# Designing a minibinder against FlgN

Our target is the flagellar protein FlgN from a Clostridiaceae bacterium.

Here is the target sequence: MEAINLIKQLNKISGRKLNLLQELESLTFKQKEYIKEKKYDEVDQVIQEKQKLMDLIDKLDADFAIYSQKLKNVLGIASLESLPGFNIEGTKELKEIVGEIYAKLTDIKKQDAENTTLLKNELNETRDRINHNNTFKQVTKAYGPAKPINPSYFFDKKK

And here is the minibinder we start from: MMSREEFIEEIKKIAEELKEESDDDEYEEIVEAFLESDIDNDRIRWLMLLYLRTLLFPAKERR

Here is the predicted structure of the unmutated complex.
């Protein structure tokens, strides 16, 4: 049956997406640990691995959109939220796995926001430390040694 | 190891993606402050790139 087969494809795509999101979640946790440990080469490597996963997820999202539209056309509905009313095999599974995907994305977005804040704080602290050091060096240079060891400097200026 | 020219090109590229993907523009102020300052070294460049690249994921994940 065409609708049953479309729902099977949507469940298959969603299952693969959930697996990729579990990998993304694991990498996002590793990223947080590496930031805390200041292992920035490892952070960069995790970012590259996460980008590869997002590229795969984008392809799955494109496929999901195609099959989702075909299903809507077959059933004459505007939204998959109307799908449970048709009592078609696999509909409950699809609703559950889409809900799991949404929950996983919400958790990952929260963790990514925390990781972004950690990096922002480190950037700002490092910049502030360098600015503080540069201001101190410029003040010291402008005044010269704060206390001359040789009193003749003072005499030269009075004469 | 990244030259200042390579760094500037990379952050411009990321900033363009962020403008398309995000309504949050706090990063623009941080980038501008860096570009206007005399402070530039490999660690600051590295941290800036990691910050911007990490910021891009929440914007992409909204889709």
């Amino acid at each position: 049956m065409e609708a049953i087969n479309l729902i099977k494809q949507l469940n298959k795509i969603s299952g693969r997406k959930l697996n990729l999101l579990q990998e993304l979640e694991s990498l996002t946790f590793k990223q947080k640990e590496y930031i805390k440990e200041k292992k920035y080469d490892e952070v960069d490597q995790v970012i590259q691995e996460k980008q590869k996963l997002m590229d795969l997820i984008d392809k799955l999202d494109a496929d999901f959109a195609i099959y989702s539209q075909k299903l809507k056309n077959v059933l004459g509905i505007a939204s998959l939220e109307s799908l449970p009313g048709f009592n078609i095999e696999g509909t409950k599974e699809l609703k559950e796995i889409v809900g799991e995907i949404y929950a996983k994305l919400t958790d990952i977005k929260k963790q990514d926001a925390e990781n972004t804040t950690l990096l922002k704080n480190e950037l700002n602290e490092t910049r502030d430390r360098i600015n503080h050091n540069n201001t101190f060096k410029q003040v010291t240079k402008a005044y010269g040694p704060a206390k001359p060891i040789n009193p003749s400097y003072f005499f030269d200026k009075k004469k | 190891m990244m030259s200042r020219e390579e760094f500037i090109e990379e952050i411009k590229k990321i900033a363009e993606e962020l403008k398309e993907e995000s309504d949050d523009d706090e990063y623009e102020e941080i980038v501008e402050a860096f570009l206007e300052s005399d402070i530039d070294n490999d660690r600051i460049r590295w941290l800036m790139l990691l910050y911007l690249r990490t910021l891009l994921f929440p914007a992409k994940e909204r889709r």

Every structure you will hear about is a computed model of the two proteins together, and every outcome is a prediction, not a measurement.

## Round 1: L47F

Variant L47F behaves, in the prediction, as a severely compromised binder. Leu47, on the binder's third helix, nestles against the target's Tyr40, Glu122, Leu123 and Thr126. With phenylalanine there, the binder can no longer be placed reliably. Both side chains are hydrophobic, so the likely trouble is shape: a large, rigid ring in a space that fits leucine. The starting design remains our parent sequence, the one we build on.

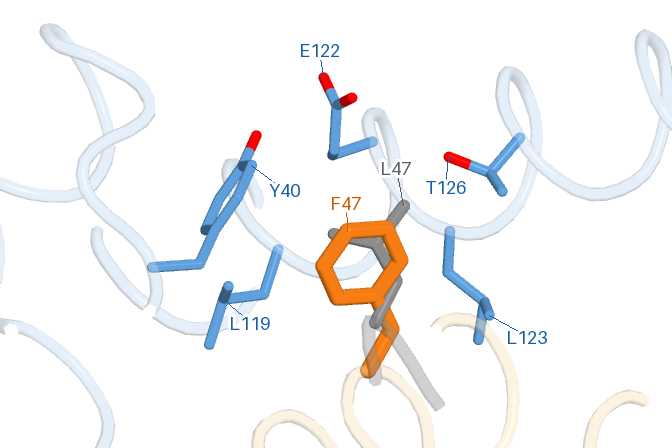
L47F is shown near target Tyr40, Glu122, Leu123 and Thr126, with the old side chain gray, the new one orange and target residues blue. These views use one predicted model apiece and draw its polar contacts as dashes; only those that persist from model to model count as bonds in the text.

## Round 2: F34L

The F34L mutant is expected to bind less avidly than the parent sequence. Phe34, on binder helix 2, only grazes the target's Arg127, yet the leucine version finds no convincing docked position. So faint a contact does not explain the loss. We keep phenylalanine.

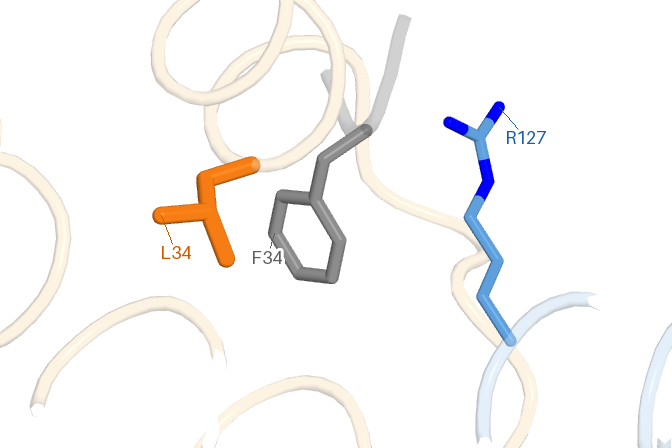
F34L is shown beside target Arg127, with the variant laid onto the earlier design's pose.

## Round 3: Y51R

Y51R greatly weakens predicted binding. Tyr51, on binder helix 3, lies against the target's Thr116, Lys120 and Leu123, and with arginine the whole arrangement becomes uncertain. Think about what we have traded: a broad aromatic surface for a flexible, positively charged chain, right beside a target lysine. Poorer packing and repulsion could both contribute. Tyrosine stays.

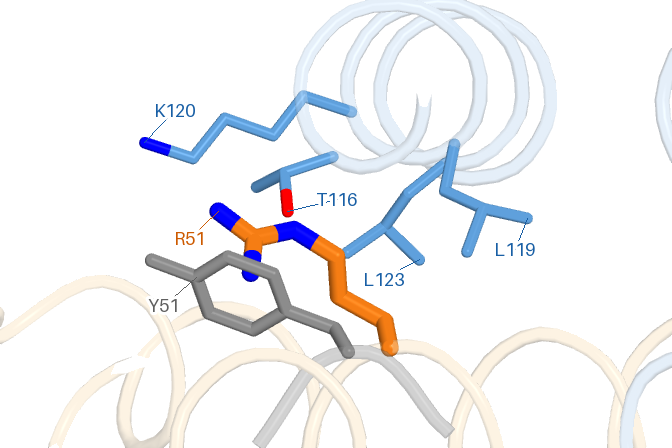
Y51R is shown with target Thr116, Leu119, Lys120 and Leu123.

## Round 4: R43H+P58S

With R43H+P58S included, the binder is predicted to outbind the parent sequence. Both positions are on binder helix 3. Arg43 has mixed company on the target: it rests on Tyr40 and forms a salt bridge with Glu122, but it also sits near the positive charges of Lys38 and Arg129. Histidine, which is mostly neutral, keeps just the Tyr40 contact. Further along, Pro58 presses against target Asp112, whereas serine only brushes that area. Binder Thr54 also moves its side-chain hydrogen bond from target Gln31 to Thr116.

The gain may come from easing repulsion, from relieving the helix of a proline, or from both. We cannot separate the mutations, and both go into the new parent sequence.

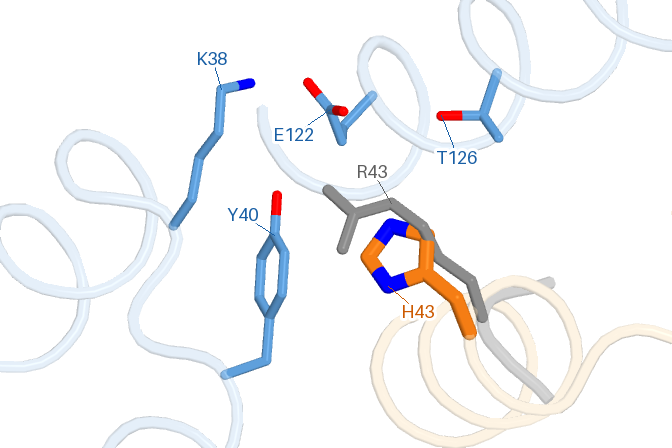
R43H is shown with target Lys38, Tyr40, Glu122 and Thr126.

## Round 5: R62K

The R62K variant's computed affinity is maintained. We are at the end of binder helix 3, where arginine hardly reaches the target's Lys109, and the same goes for lysine. Swapping one positive side chain for another on the fringe apparently matters little. We stay with Arg62.

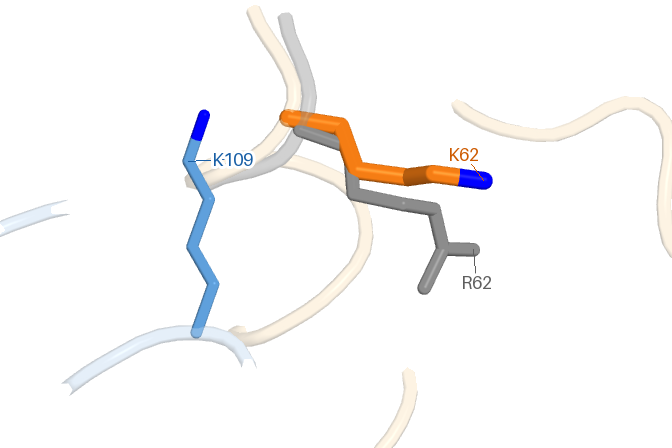
R62K is shown beside target Lys109.

## Round 6: E26P

Variant E26P is modeled as a compromised binder. Glu26, on binder helix 2, makes a salt bridge with target Lys120, while proline makes no lasting contact. The binder shifts, and its Ile30 comes away from Lys120 too. It is tempting to blame the salt bridge, but remember that proline cannot donate the backbone hydrogen bond a helix relies on. Distortion of helix 2 is a plausible cause, and we leave this mutation behind.

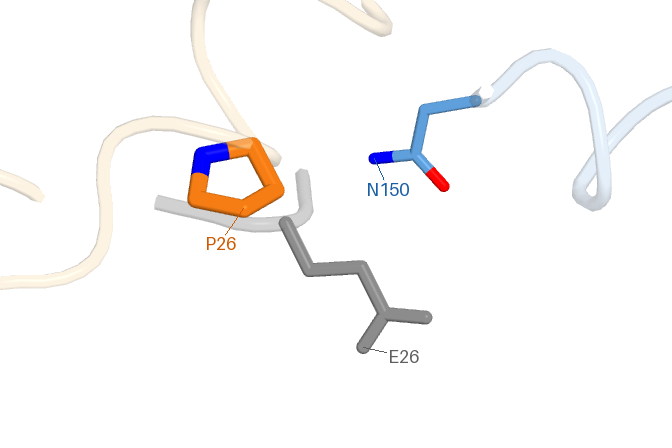
E26P is shown with target Asn150, the old binder laid onto the new pose.

## Round 7: Y51K

The Y51K mutant should, by prediction, bind far less avidly than the parent sequence. Again we remove the binder's ring from target Thr116, Lys120 and Leu123, and again no dependable complex emerges. Arginine and lysine now tell the same story, which suggests that this patch needs the ring's packing, rejects a positive charge, or both. We keep Tyr51.

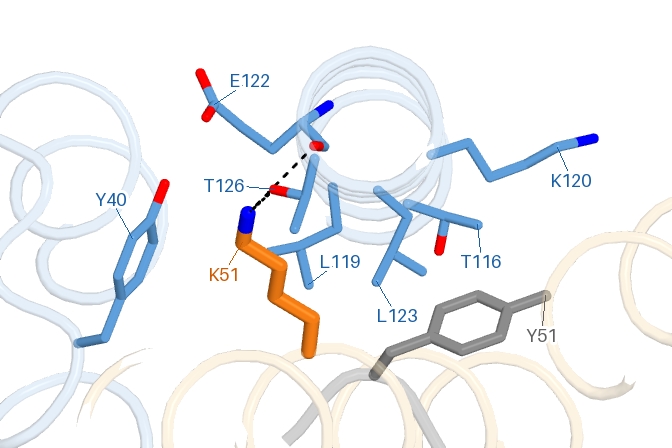
Y51K is shown among target residues including Thr116, Leu119, Lys120 and Leu123.

## Round 8: I39L

With I39L in place, the binder is expected to track the parent sequence closely. Ile39, in the binder loop leading into helix 3, leans on target Ile130. Leucine lets that contact go, while binder Phe34 settles against target Leu123 and Arg127. Perhaps these changes offset each other, or perhaps the loop contact is worth little. The parent sequence stands.

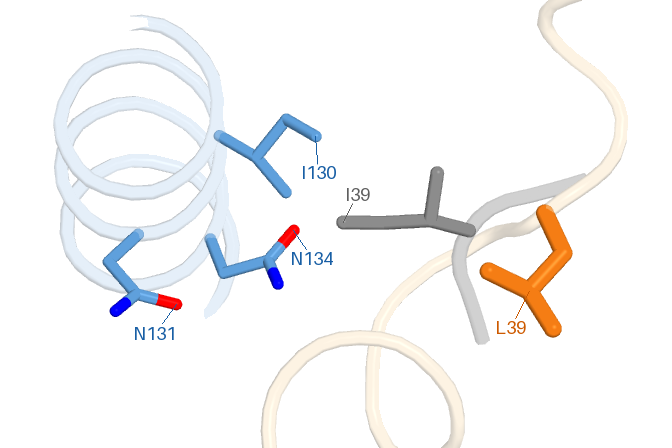
I39L is shown with target Ile130, Asn131 and Asn134.

## Round 9: E61M

E61M strengthens predicted binding to the target. Glu61, near the end of binder helix 3, touches target Lys109 but holds its negative charge close to target Asp112. Methionine is uncharged, and it fits against Ile108, Lys109 and Asp112 on the target. Meanwhile, binder Ser58 gains a hydrogen bond to that same aspartate. My reading is that one mutation both removes a repulsion and adds hydrophobic packing. Met61 joins the parent sequence.

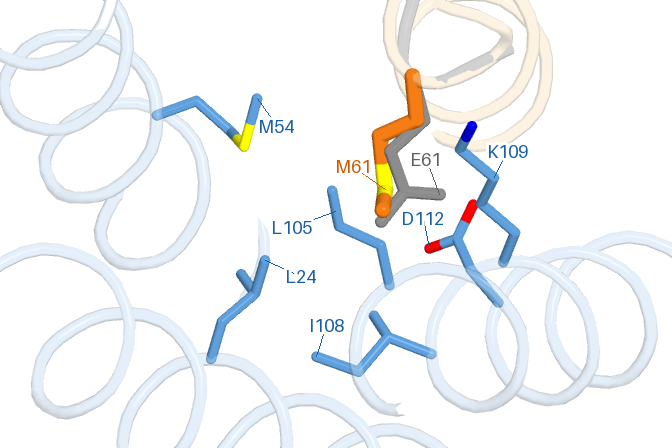
E61M is shown with target Leu24, Met54, Leu105, Ile108, Lys109 and Asp112.

## Round 10: E28N

The E28N variant's modeled affinity holds steady. Glu28, on binder helix 2, reaches the target's tail, touching Phe155 and pairing with Lys158. Asparagine keeps neither contact. The binder repositions, losing the bridge from its Glu26 to target Lys120 and gaining one from its Arg63 to target Asp58. These salt bridges appear to be replaceable. We do not carry the mutation forward.

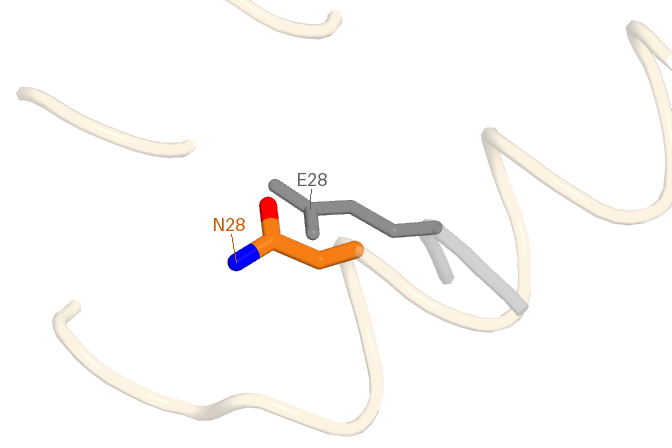
E28N is shown with the old binder laid onto the new pose and no target residue near enough to draw.

## Round 11: K12Q+M61F

Variant K12Q+M61F is predicted to be a binder equivalent to the parent sequence. On binder helix 1, position 12 touches target Phe154 as either lysine or glutamine. At binder position 61, phenylalanine leaves target Asp112 and reaches the hydrophobic Leu24, Met54 and Leu105. Elsewhere, binder Thr54 loses its hydrogen bond to target Thr116. Notice that broader hydrophobic contact need not bring a net gain. Neither mutation is kept.

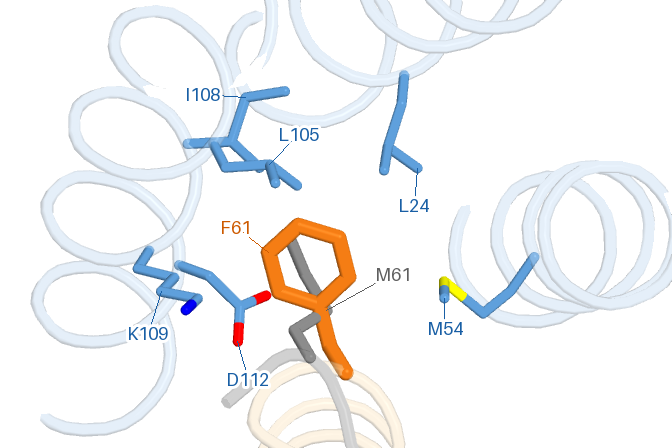
M61F is shown with target Leu24, Met54, Leu105, Ile108, Lys109 and Asp112.

## Round 12: A15S+E26Q

The A15S+E26Q mutant is expected to bind much as the parent sequence does. Position 15, on binder helix 1, has no stable contact before or after. Gln26 gives up the binder's salt bridge and merely skims target Lys120. So that bridge looks dispensable, which supports the idea that proline hurt here through the backbone. Our parent sequence is unchanged.

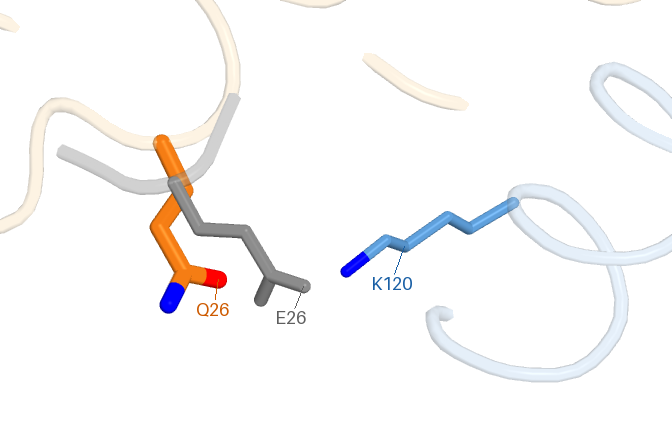
E26Q is shown beside target Lys120.

## Round 13: E28W+I39S

E28W+I39S weakens computed binding. On binder helix 2, tryptophan loses glutamate's contacts with target Phe155 and Lys158 and only glances off Lys157. In the binder loop, serine loses touch with target Ile130. But we have lost those contacts separately before without a penalty, so they are an incomplete explanation. An exposed tryptophan or a looser loop might be responsible; this pair cannot tell us. We drop both.

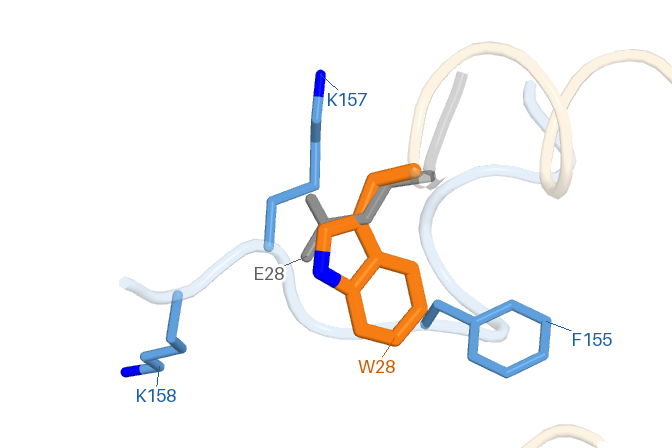
E28W is shown with target Phe155, Lys157 and Lys158.

## Round 14: L50V

Carrying L50V, the binder is predicted to outbind the parent sequence. Leu50 sits midway along binder helix 3, against the target's Tyr40, Val43, Asp44 and Leu119. Valine is smaller, yet it keeps all of these and adds target Ile47. Its neighbors gain as well: binder Trp46 meets target Asp41, binder Tyr51 meets Leu119, and binder Arg53 lies against Asp44, although binder Thr54 gives up some contact.

Why would a smaller side chain touch more? Possibly it lets the helix seat more snugly. Val50 enters the parent sequence.

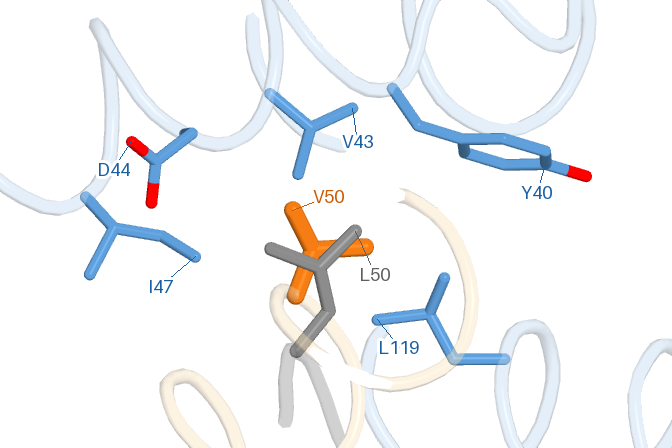
L50V is shown with target Tyr40, Val43, Asp44, Ile47 and Leu119.

## Round 15: M2I+I44E

The M2I+I44E variant's predicted affinity falls sharply. Binder position 2, in the opening loop, has no persistent contact either way. Ile44, on binder helix 3, rests on target Thr126. Glutamate keeps that contact, adds target Ile130 and even forms a salt bridge with Arg127. But the binder moves, and its Val50 parts from target Tyr40. The new contacts may come at the expense of the central fit, though this round alone cannot apportion blame. Neither mutation is retained.

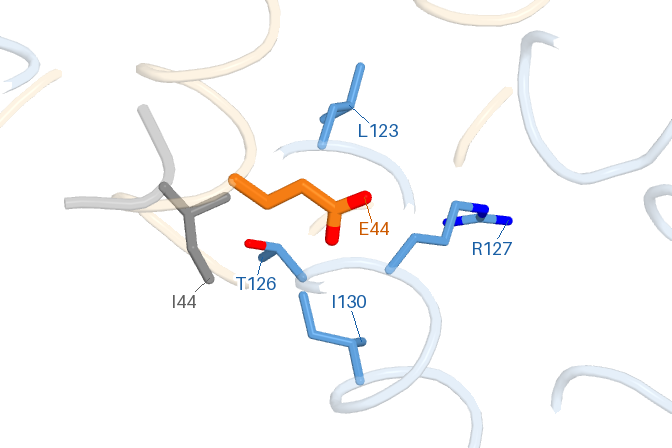
I44E is shown with target Leu123, Thr126, Arg127 and Ile130.

## Round 16: I44E

Variant I44E, on its own, comes out of the prediction as a compromised binder. Glutamate still touches target Thr126 and this time pairs with Arg129. Again the binder shifts, and its Val50 now loses target Ile47. So this mutation is harmful by itself, perhaps because accommodating the charge pulls the helix out of position. The larger loss alongside M2I has no clear explanation in the contacts. We keep Ile44.

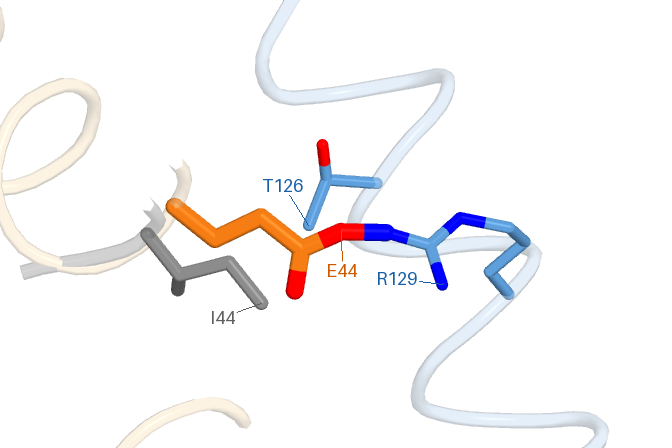
I44E is shown with target Thr126 and Arg129.

## Round 17: K19E

The K19E mutant is expected to bind about as well as the parent sequence. We reverse a charge on binder helix 1, but neither side chain engages the target consistently, which probably explains the indifference. Lys19 stays.

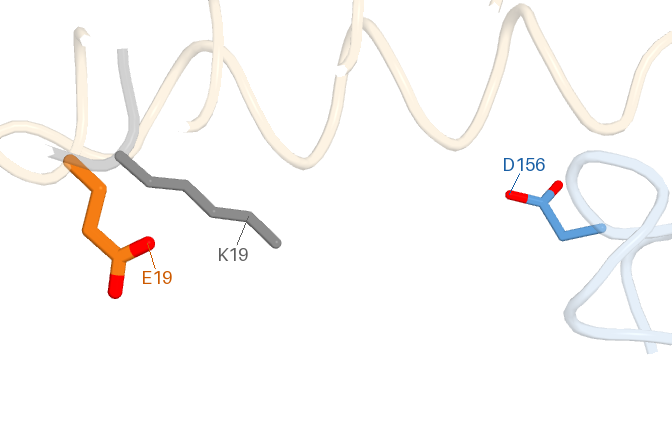
K19E is shown with target Asp156.

## Round 18: F34I+W46M

F34I+W46M leaves predicted binding essentially unchanged. By now Phe34, on binder helix 2, lies against target Leu123 and Thr126, and isoleucine loses both. On binder helix 3, methionine covers the same target residues as Trp46: Tyr40, Asp41 and Asp44. The binder shifts, and its His43 reaches target Lys38. Recall that F34L was harmful earlier. The replacement, its companion and the parent sequence all differ here, so we can only say that the ring is not always required. We adopt neither mutation.

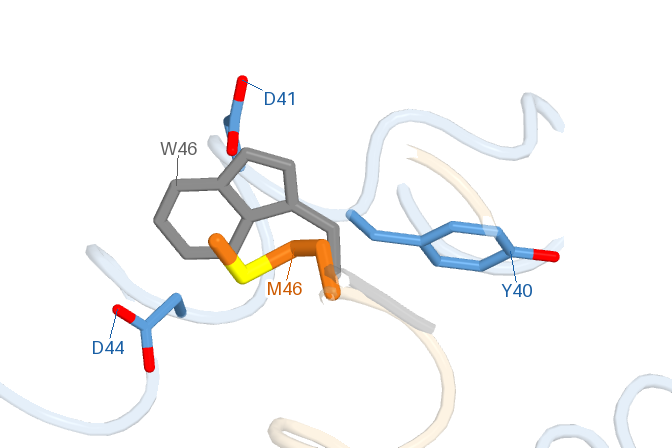
W46M is shown with target Tyr40, Asp41 and Asp44.

## R43H+L50V+P58S+E61M

That brings us to our best design, the one from round 14. It carries R43H+L50V+P58S+E61M, its interface is modeled with confidence, and it is predicted to bind far better than the starting design.

Here is its sequence: MMSREEFIEEIKKIAEELKEESDDDEYEEIVEAFLESDIDNDHIRWLMLVYLRTLLFSAKMRR

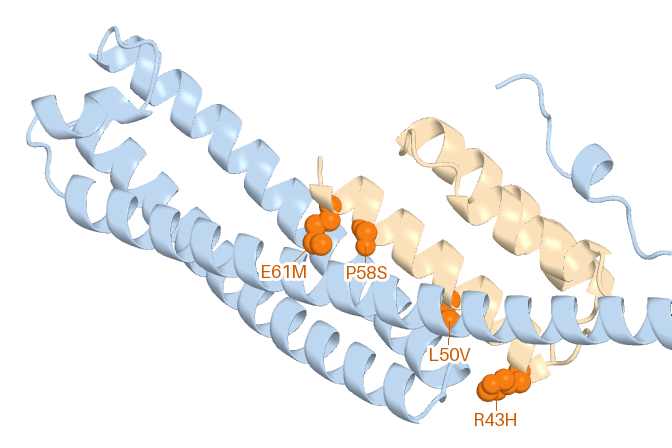
The whole final complex is shown with the target pale blue, the binder pale orange and the side chains changed from the start as orange spheres.

So what does FlgN want from a binder? The predictions favor an interface carried by binder helix 3, with support from Ile30 and Phe34 on helix 2. At its center they favor leucine at binder position 47, against target Tyr40 and Leu123; a compact valine at 50, against target Val43, Ile47 and Leu119; and tyrosine at 51, across target Leu119, Lys120 and Leu123. Binder Arg53 and Thr54 add polar links to target Asp44 and Gln31, and binder Leu55 and Phe57 add packing, though none of these was varied.

Toward the ends of that helix, the predictions favor an uncharged, hydrophobic side chain at 61, near target Asp112, and histidine at 43 together with serine at 58. They disfavor phenylalanine at 47, a positive charge at 51, proline at 26 and, at least in the starting design, leucine at 34. They also disfavor glutamate at 44, even though it makes a salt bridge. On this target, the predictions seem to reward a well-seated helix more than extra charge pairs around its rim.